Q: The target is the co-chaperonin GroES, with this sequence: MAQSEIRPLGNRVLVKPHDEEDTIAGGLLVPPSASDDKRPAIGEVLKLGIGKDKDGKPVVFQVKTGDTIYFKKYSPEEVEIDGEKFLILDADDILAVIK

The starting antibody Fv, numbered sequentially along each chain, is: VH: QVQLKESGPGLVAPSQSLSITCTVSGFSVEYTKISWIRQPPGKGLEWLGVILSFDKTIYNSAFLSRLSISKDNSKSQVFLKMNSLQTDDTAIYYCVRRVMFGYSVWGAGTTVTVSS VL: DVLMTQTPLSLPVSLGDQASISCRSSQSLLGLYGNNRLEWYLQKPGQSPQLLIYKASNRASGVPDRFSGSGSGTDFTLKINRVEAEDLGLYYCFQSVGNPRTFGGGTKLEIK

Modelled complex:
Amino acid sequence: MAQSEIRPLGNRVLVKPHDEEDTIAGGLLVPPSASDDKRPAIGEVLKLGIGKDKDGKPVVFQVKTGDTIYFKKYSPEEVEIDGEKFLILDADDILAVIK
Amino acid sequence: QVQLKESGPGLVAPSQSLSITCTVSGFSVEYTKISWIRQPPGKGLEWLGVILSFDKTIYNSAFLSRLSISKDNSKSQVFLKMNSLQTDDTAIYYCVRRVMFGYSVWGAGTTVTVSS
Amino acid sequence: DVLMTQTPLSLPVSLGDQASISCRSSQSLLGLYGNNRLEWYLQKPGQSPQLLIYKASNRASGVPDRFSGSGSGTDFTLKINRVEAEDLGLYYCFQSVGNPRTFGGGTKLEIK
């Protein structure tokens, strides 16, 4: 793959959201949803933000690239890269790493 | 512009192995889903399998013992390998981009004939 | 495995007619999020298939509004309001709920 053009800044992560097909294949439990236009709150971390926190120290993350995460459903910002949908979300909105 | 192009051997002898390469342009193969679908002459479409994000695969159980799908992100290529070919494996083989709901972009297909 | 049964197998029409194609699945096609995971494809002669309808009723980009999909659960219908010559070919329904993913047997739309 060519290098991605998007890097999150600060306390943010770039996430590839799971759709239903990814969830079934991975064997993960998914909370019930009434509509497919509501994305599942699960995805994989693609990139960690760069830069410093509010105190001038490098941002420290409790997740790593490749982790599957559960996160707050409506907090992310959507970004489209080459026709694929991605999410940028605040790392504070990550609820769990799913193993 | 999103495109997929299959490149295969054309003619294969029975009992031999098939290798088809799908070369992708206009999107990243690393984070996309690519399915393989075939169509025997004069017959309908048959789903073979899919490679998902992070190299996860799902195969049609009828082919599980002899089918392998893999990819090389740096070359923007997806590979189909199928062992133990028989004459009824003669078909047009397609690689197809799967989006959340649908096969949005199809390759033109490559014809594979299994014959002595 | 999910069996997809299309009827009719052959559908002769005159240009301008309404056409209707049925697809019935052996299992519900409602996914985990309540959407019907049913798609319709058209394969014109000598071409690769192309997506017409997704989620049972949503038209894909660039598909004319004379195409419409309906149905839920196990029974689905594709309608073409006024058939044009470019609509002729093989129509397939497809499900993405089960493993394997399966297509219907196809319906040939042809001039009477």

A: Every structure and every effect on binding here is computed, a judgment of the predicted interface rather than a measurement.

Q: The first mutant combines H:Leu52 to Gln in heavy-chain CDR-H2 with L:Gly31 to Arg and L:Leu32 to Arg in light-chain CDR-L1. How does it fare?

A: It ranks lower than the starting design, which remains the baseline. The swaps add positive charge and remove two hydrophobic side chains, but neither antibody has a reliable predicted placement on GroES, so contacts cannot explain the drop.

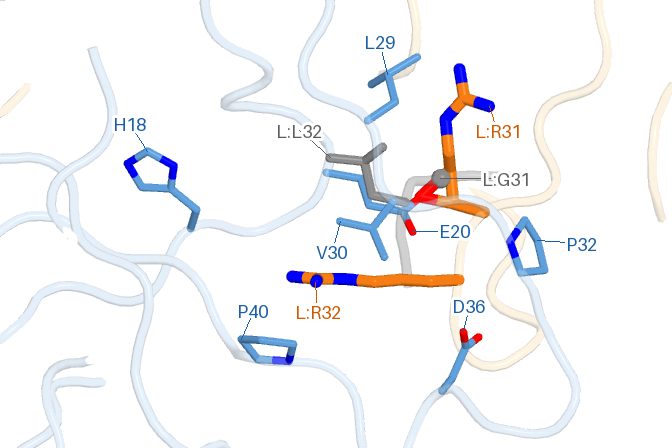
L:Gly31 to Arg and L:Leu32 to Arg near target Glu20, Val30 and Asp36, with the old binder overlaid on the new pose; old side chains are gray, new ones orange and target residues blue. Throughout, dashed lines are the polar contacts of just the one model drawn; the text counts only contacts that most of the models share.

Q: What about H:Thr32 to Asp, H:Phe54 to Leu and H:Phe101 to Val, one in each heavy-chain CDR?

A: This mutant also ranks lower. It gains an acid and trades two aromatic rings for smaller aliphatic groups. The docking remains uncertain, and no single swap can be blamed.

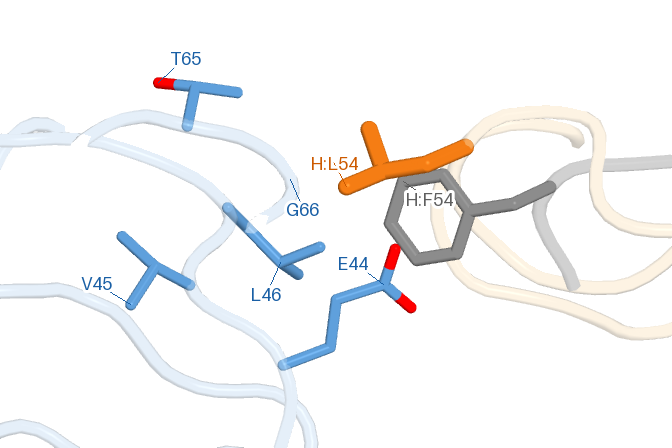
H:Phe54 to Leu, shown with target Glu44, Leu46, Thr65 and Gly66.

Q: Suppose H:Phe54 to Leu comes with H:Lys33 to Asp in CDR-H1 and H:Arg97 to Ile in CDR-H3.

A: The ranking falls. Two positive charges go and a negative one arrives, which might suit an acid-rich target poorly. Without a dependable pose, that is only an inference from the sequence.

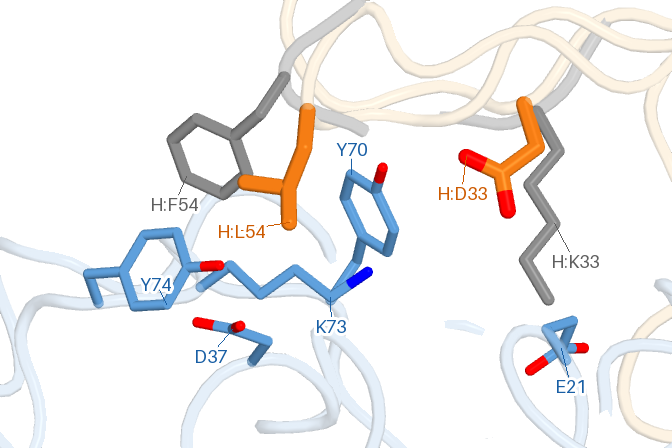
H:Phe54 to Leu and H:Lys33 to Asp with target Glu21, Asp37, Lys73 and Tyr74, the old binder overlaid on the new pose.

Q: And H:Tyr31 to Glu, H:Arg98 to Gly and H:Phe101 to Leu?

A: Together they rank below the baseline. CDR-H1 and CDR-H3 each lose a ring and become more negative, and glycine may loosen CDR-H3. The complex is still too uncertain to say which matters.

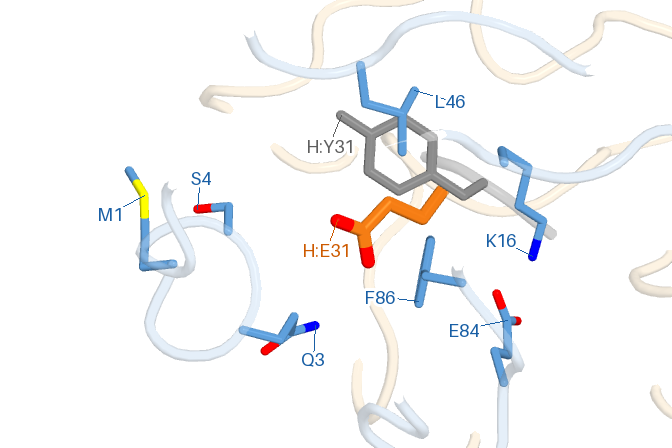
H:Tyr31 to Glu among target Gln3, Lys16, Leu46, Glu84 and Phe86.

Q: How do H:Lys33 to His, H:Leu52 to Ile and, in CDR-L3, L:Arg101 to Asn do?

A: They rank lower. Two long, basic side chains become shorter and largely neutral, while H:52 changes only its branching. Again there are no trustworthy contacts to read.

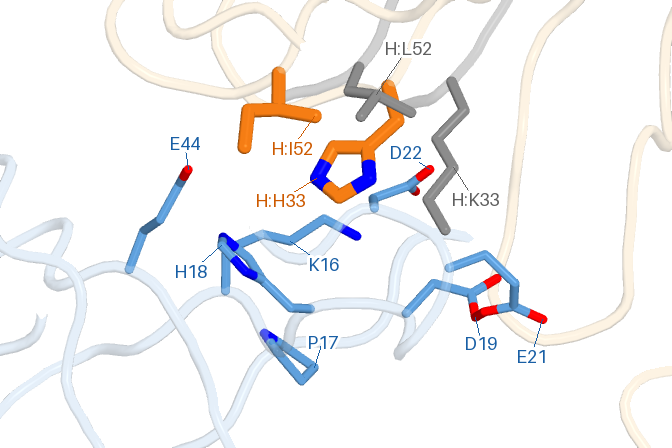
H:Lys33 to His and H:Leu52 to Ile beside target Asp19, Glu21, Asp22 and Glu44.

Q: What if H:Lys33 to His is joined by H:Phe54 to Ala and L:Gly31 to Ala?

A: That ranks lower as well, so the starting design stays the baseline. The mutant gives up a charge and a large hydrophobic surface, but its position on GroES is unresolved, and so is the cause.

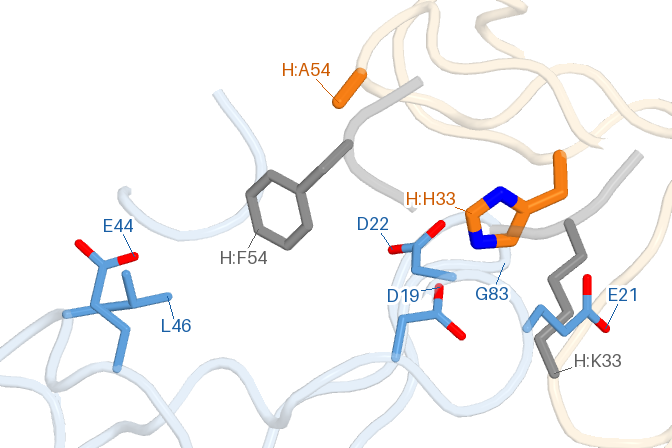
H:Lys33 to His and H:Phe54 to Ala with target Asp19, Glu21, Asp22, Glu44 and Leu46.

Q: What does L:Arg101 to Tyr do alone?

A: It ranks higher and becomes the baseline. Where the arginine had no reliable placement, the tyrosine lies against target Glu21 and hydrogen-bonds to it in a credible pose. A rigid ring with a hydroxyl offers both a packing surface and a donor, which may define this contact better than a flexible arginine can.

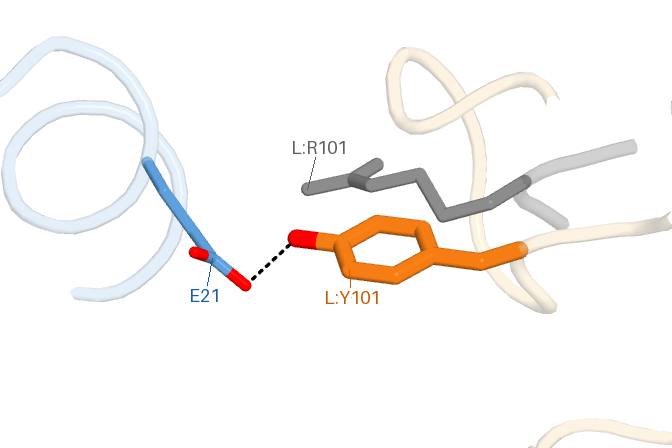
L:Arg101 to Tyr next to target Glu21.

Q: On that baseline, what happens with H:Leu52 to Gln?

A: The mutant ranks lower and is set aside. Leucine grazes target Asp22 and Ala25, and glutamine only Asp22. Larger changes appear in the light chain: L:Tyr33 shifts from target Arg39 to Pro40, and L:Arg37 gains a salt bridge to target Glu21, while L:Tyr101 loses both its packing and its hydrogen bond there. That loss is a plausible cause, at least in this background.

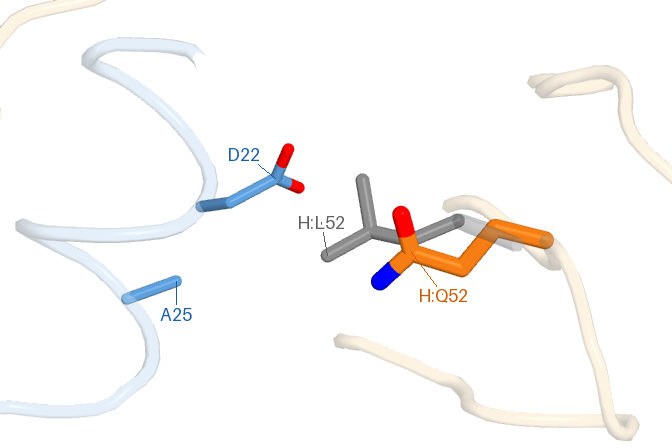
H:Leu52 to Gln near target Asp22 and Ala25.

Q: And H:Thr32 to Ser in CDR-H1?

A: The ranking is about the same, so threonine stays. It rests against target Glu84, whereas serine, lacking the methyl group, hydrogen-bonds to that residue. The two interactions seem to be an even trade.

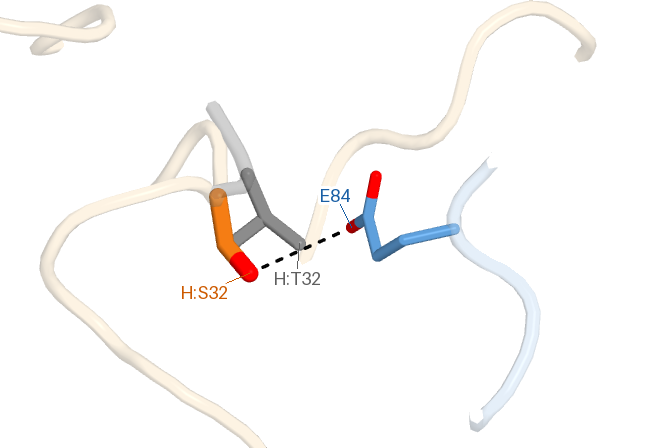
H:Thr32 to Ser beside target Glu84.

Q: How about H:Met100 to Leu in CDR-H3?

A: It ranks level with the baseline and is not kept. Methionine brushes target Asp19, and leucine brushes target Gly83 and Lys85 instead. Neither hydrophobic side chain appears to find much to hold among these polar neighbors.

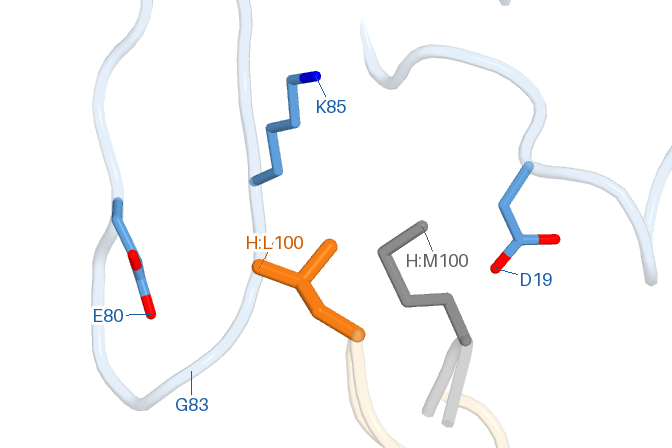
H:Met100 to Leu with target Asp19, Glu80, Gly83 and Lys85.

Q: What comes of L:Gly31 to Val?

A: A lower rank, and the swap is dropped. Glycine makes only glancing contact with target Glu20, yet with valine the antibody no longer has a convincing placement. CDR-L1 may need glycine's small size or backbone freedom. The earlier mutants with arginine or alanine here fit that idea, though they carry other swaps too.

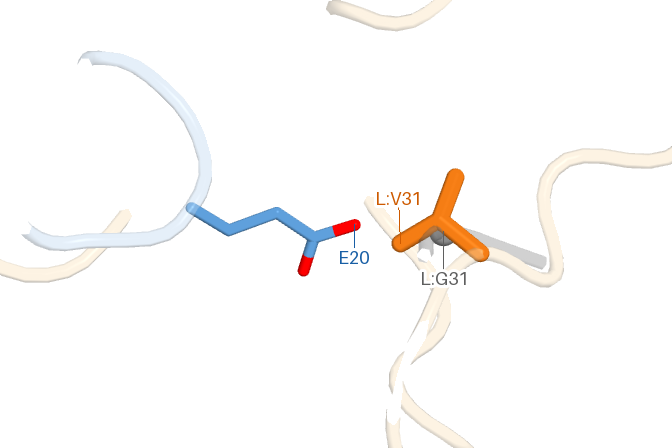
L:Gly31 to Val near target Glu20, with the mutant overlaid on the earlier design's pose.

Q: Does H:Ser28 to Ile in CDR-H1 change anything?

A: The rank hardly moves, and serine stays. Serine both touches and hydrogen-bonds to target Gln3, while isoleucine keeps only the packing. Either that bond is worth little or the larger side chain makes up for it.

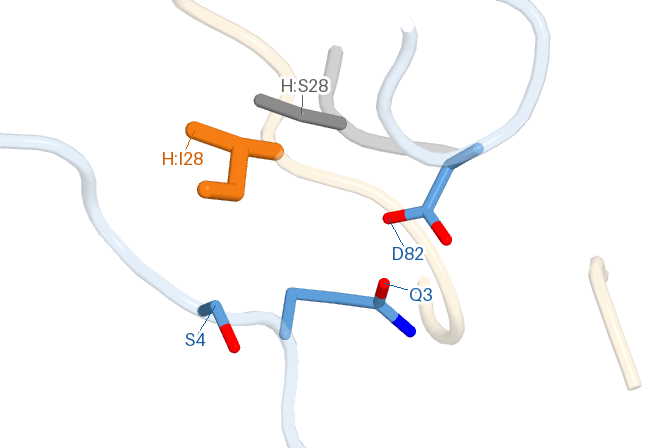
H:Ser28 to Ile with target Gln3, Ser4 and Asp82.

Q: And nearby, H:Glu30 to Leu?

A: This one ranks about even too, leaving the baseline unchanged. Glutamate's hydrogen bond to target Gln3 disappears, and leucine finds no consistent partner. Meanwhile L:Leu32 and L:Gly34 gain main-chain hydrogen bonds with the backbone of target Ser33. These may offset the loss, or the Gln3 contact may simply be dispensable.

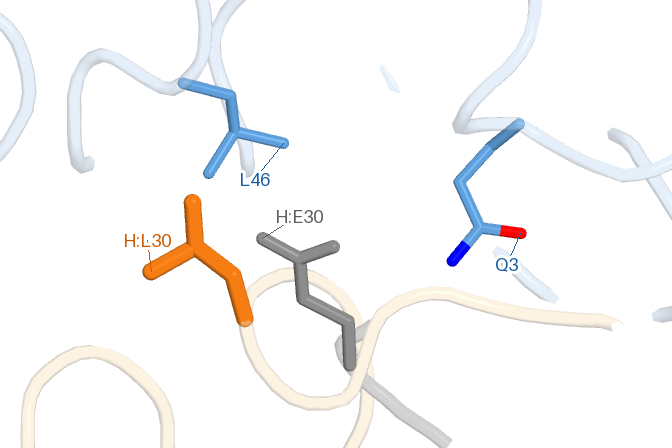
H:Glu30 to Leu near target Gln3 and Leu46.

Q: What about L:Ser96 to Ala in CDR-L3?

A: It makes no real difference to the ranking and is not carried forward. Neither residue is in lasting contact with GroES, so removing the hydroxyl has little to disturb at the interface.

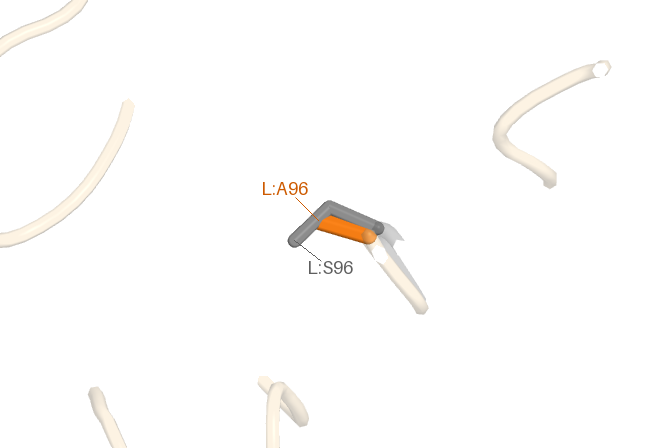
L:Ser96 to Ala, with the old binder overlaid on the new pose and no target residue close enough to draw.

Q: How does H:Met100 to Glu fare?

A: It ranks higher, and the baseline now carries it along with L:Tyr101. Methionine only skims target Asp19, whereas glutamate settles against it and forms a salt bridge with target Arg39. The new acid also sits near the like charge of target Asp36, but the pairing appears to outweigh that repulsion. Since leucine changes little here, charge is the likely advantage.

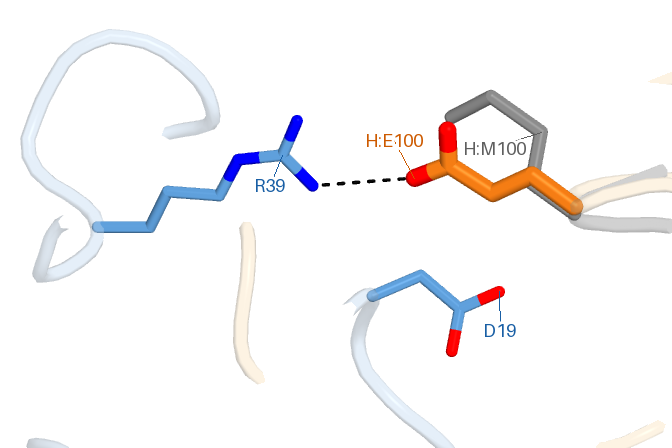
H:Met100 to Glu with target Asp19 and Arg39.

Q: What happens when H:Tyr31 to Phe, H:Leu52 to Ile and L:Leu32 to Ile are added?

A: The combination ranks lower, and none is kept. Phenylalanine retains tyrosine's contacts with target Leu46 and Phe86 but loses Gln3. H:Ile52 gives up leucine's packing against target Glu21 and just reaches Asp22 and Ala25. L:Ile32 keeps its packing and backbone hydrogen bond with target Glu20, while trading Ile24 for Thr23 and Val30.

Elsewhere, H:Ser53 gains a hydrogen bond to target Glu44 and H:Phe54 meets target Thr65 and Gly66, but H:Glu100 loses its salt bridge to target Arg39. That loss could outweigh the gains, though it cannot be traced to one swap.

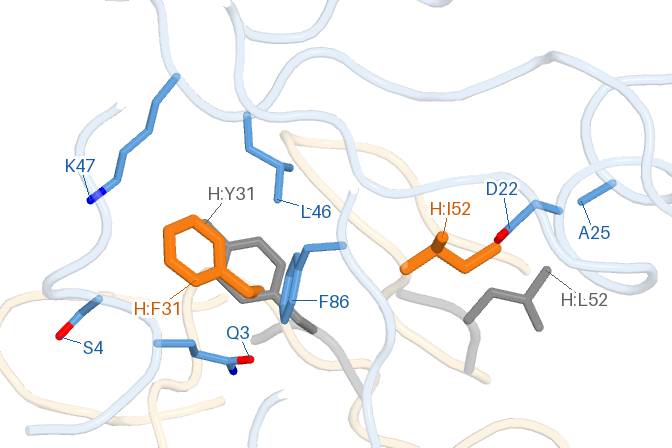
H:Tyr31 to Phe and H:Leu52 to Ile with target Gln3, Asp22, Ala25, Leu46 and Phe86.

Q: And H:Tyr31 to Phe with H:Leu52 to Gln and H:Val99 to Leu?

A: This mutant ranks higher, and all three swaps enter the baseline. H:Phe31 leaves target Gln3 and lies against Leu46, Lys47 and Phe86, a largely nonpolar patch suited to a ring. H:Gln52 loses leucine's contact with target Glu21 and only grazes Asp22. In CDR-H3, valine has no regular partner, but the longer H:Leu99 reaches target Glu84.

H:Ser28 also gains a backbone hydrogen bond to target Asp82, H:Thr32 hydrogen-bonds to target Glu84, and H:Phe54 contacts target Thr65. A closer fit around Asp82 and Glu84 may explain the rise, but no swap can take the credit alone. H:Gln52 ranks lower by itself in an earlier background, and H:Phe31 also appears in the preceding, lower-ranked mutant.

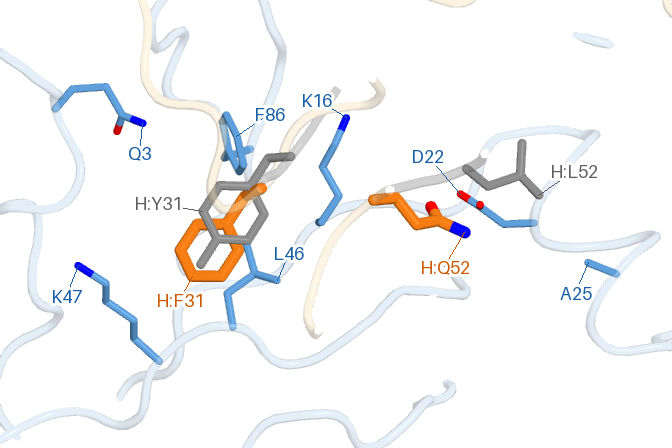
H:Tyr31 to Phe and H:Leu52 to Gln with target Asp22, Ala25, Leu46, Lys47 and Phe86.

Q: Which design is best overall?

A: That last mutant, which ranks far higher than the start and has a confidently predicted interface. It carries H:Phe31, H:Gln52, H:Leu99, H:Glu100 and L:Tyr101, and its sequence is: VH: QVQLKESGPGLVAPSQSLSITCTVSGFSVEFTKISWIRQPPGKGLEWLGVIQSFDKTIYNSAFLSRLSISKDNSKSQVFLKMNSLQTDDTAIYYCVRRLEFGYSVWGAGTTVTVSS VL: DVLMTQTPLSLPVSLGDQASISCRSSQSLLGLYGNNRLEWYLQKPGQSPQLLIYKASNRASGVPDRFSGSGSGTDFTLKINRVEAEDLGLYYCFQSVGNPYTFGGGTKLEIK

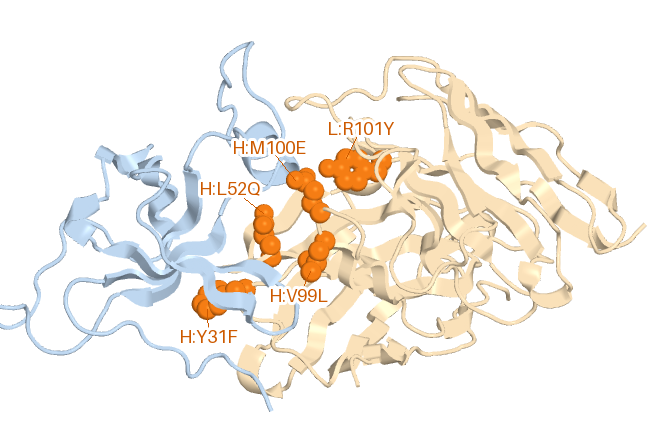
The whole final complex, with the target pale blue, the binder pale orange and side chains that differ from the start as orange spheres.

Q: What does this target want from a binder?

A: The predictions favor basic and hydrogen-bonding side chains facing its acidic patches. H:Lys33 pairs with target Asp19, Glu21 and Asp22, H:Lys56 with target Glu44, H:Arg97 with target Glu84, L:Arg37 with target Glu20, and L:Lys55 with target Asp36. These roles come from the modelled structure and are not tested singly. The clearest evidence is for the two swaps that rank higher alone: tyrosine at L:101 against target Glu21, and an acid at H:100 that reaches target Arg39 despite its acidic neighbors.

Rings and aliphatic groups supply the packing. H:Phe31 covers target Leu46 and Phe86, and H:Phe54 covers target Glu44, Leu46, Thr65 and Gly66. L:Leu32 lies against target Glu20, Thr23 and Ile24, while L:Tyr33 spreads across the target loop from Val30 to Pro40. H:Ser28, H:Glu30, H:Thr32 and L:Ser96 each tolerate the one swap tested alone there.

The predictions argue against valine in place of L:Gly31, and against changes that cost L:Tyr101 or H:Glu100 its partner. More tentatively, they discourage stripping basic and aromatic residues from the heavy-chain loops. Extra contacts do not ensure a higher rank when those central pairings are lost.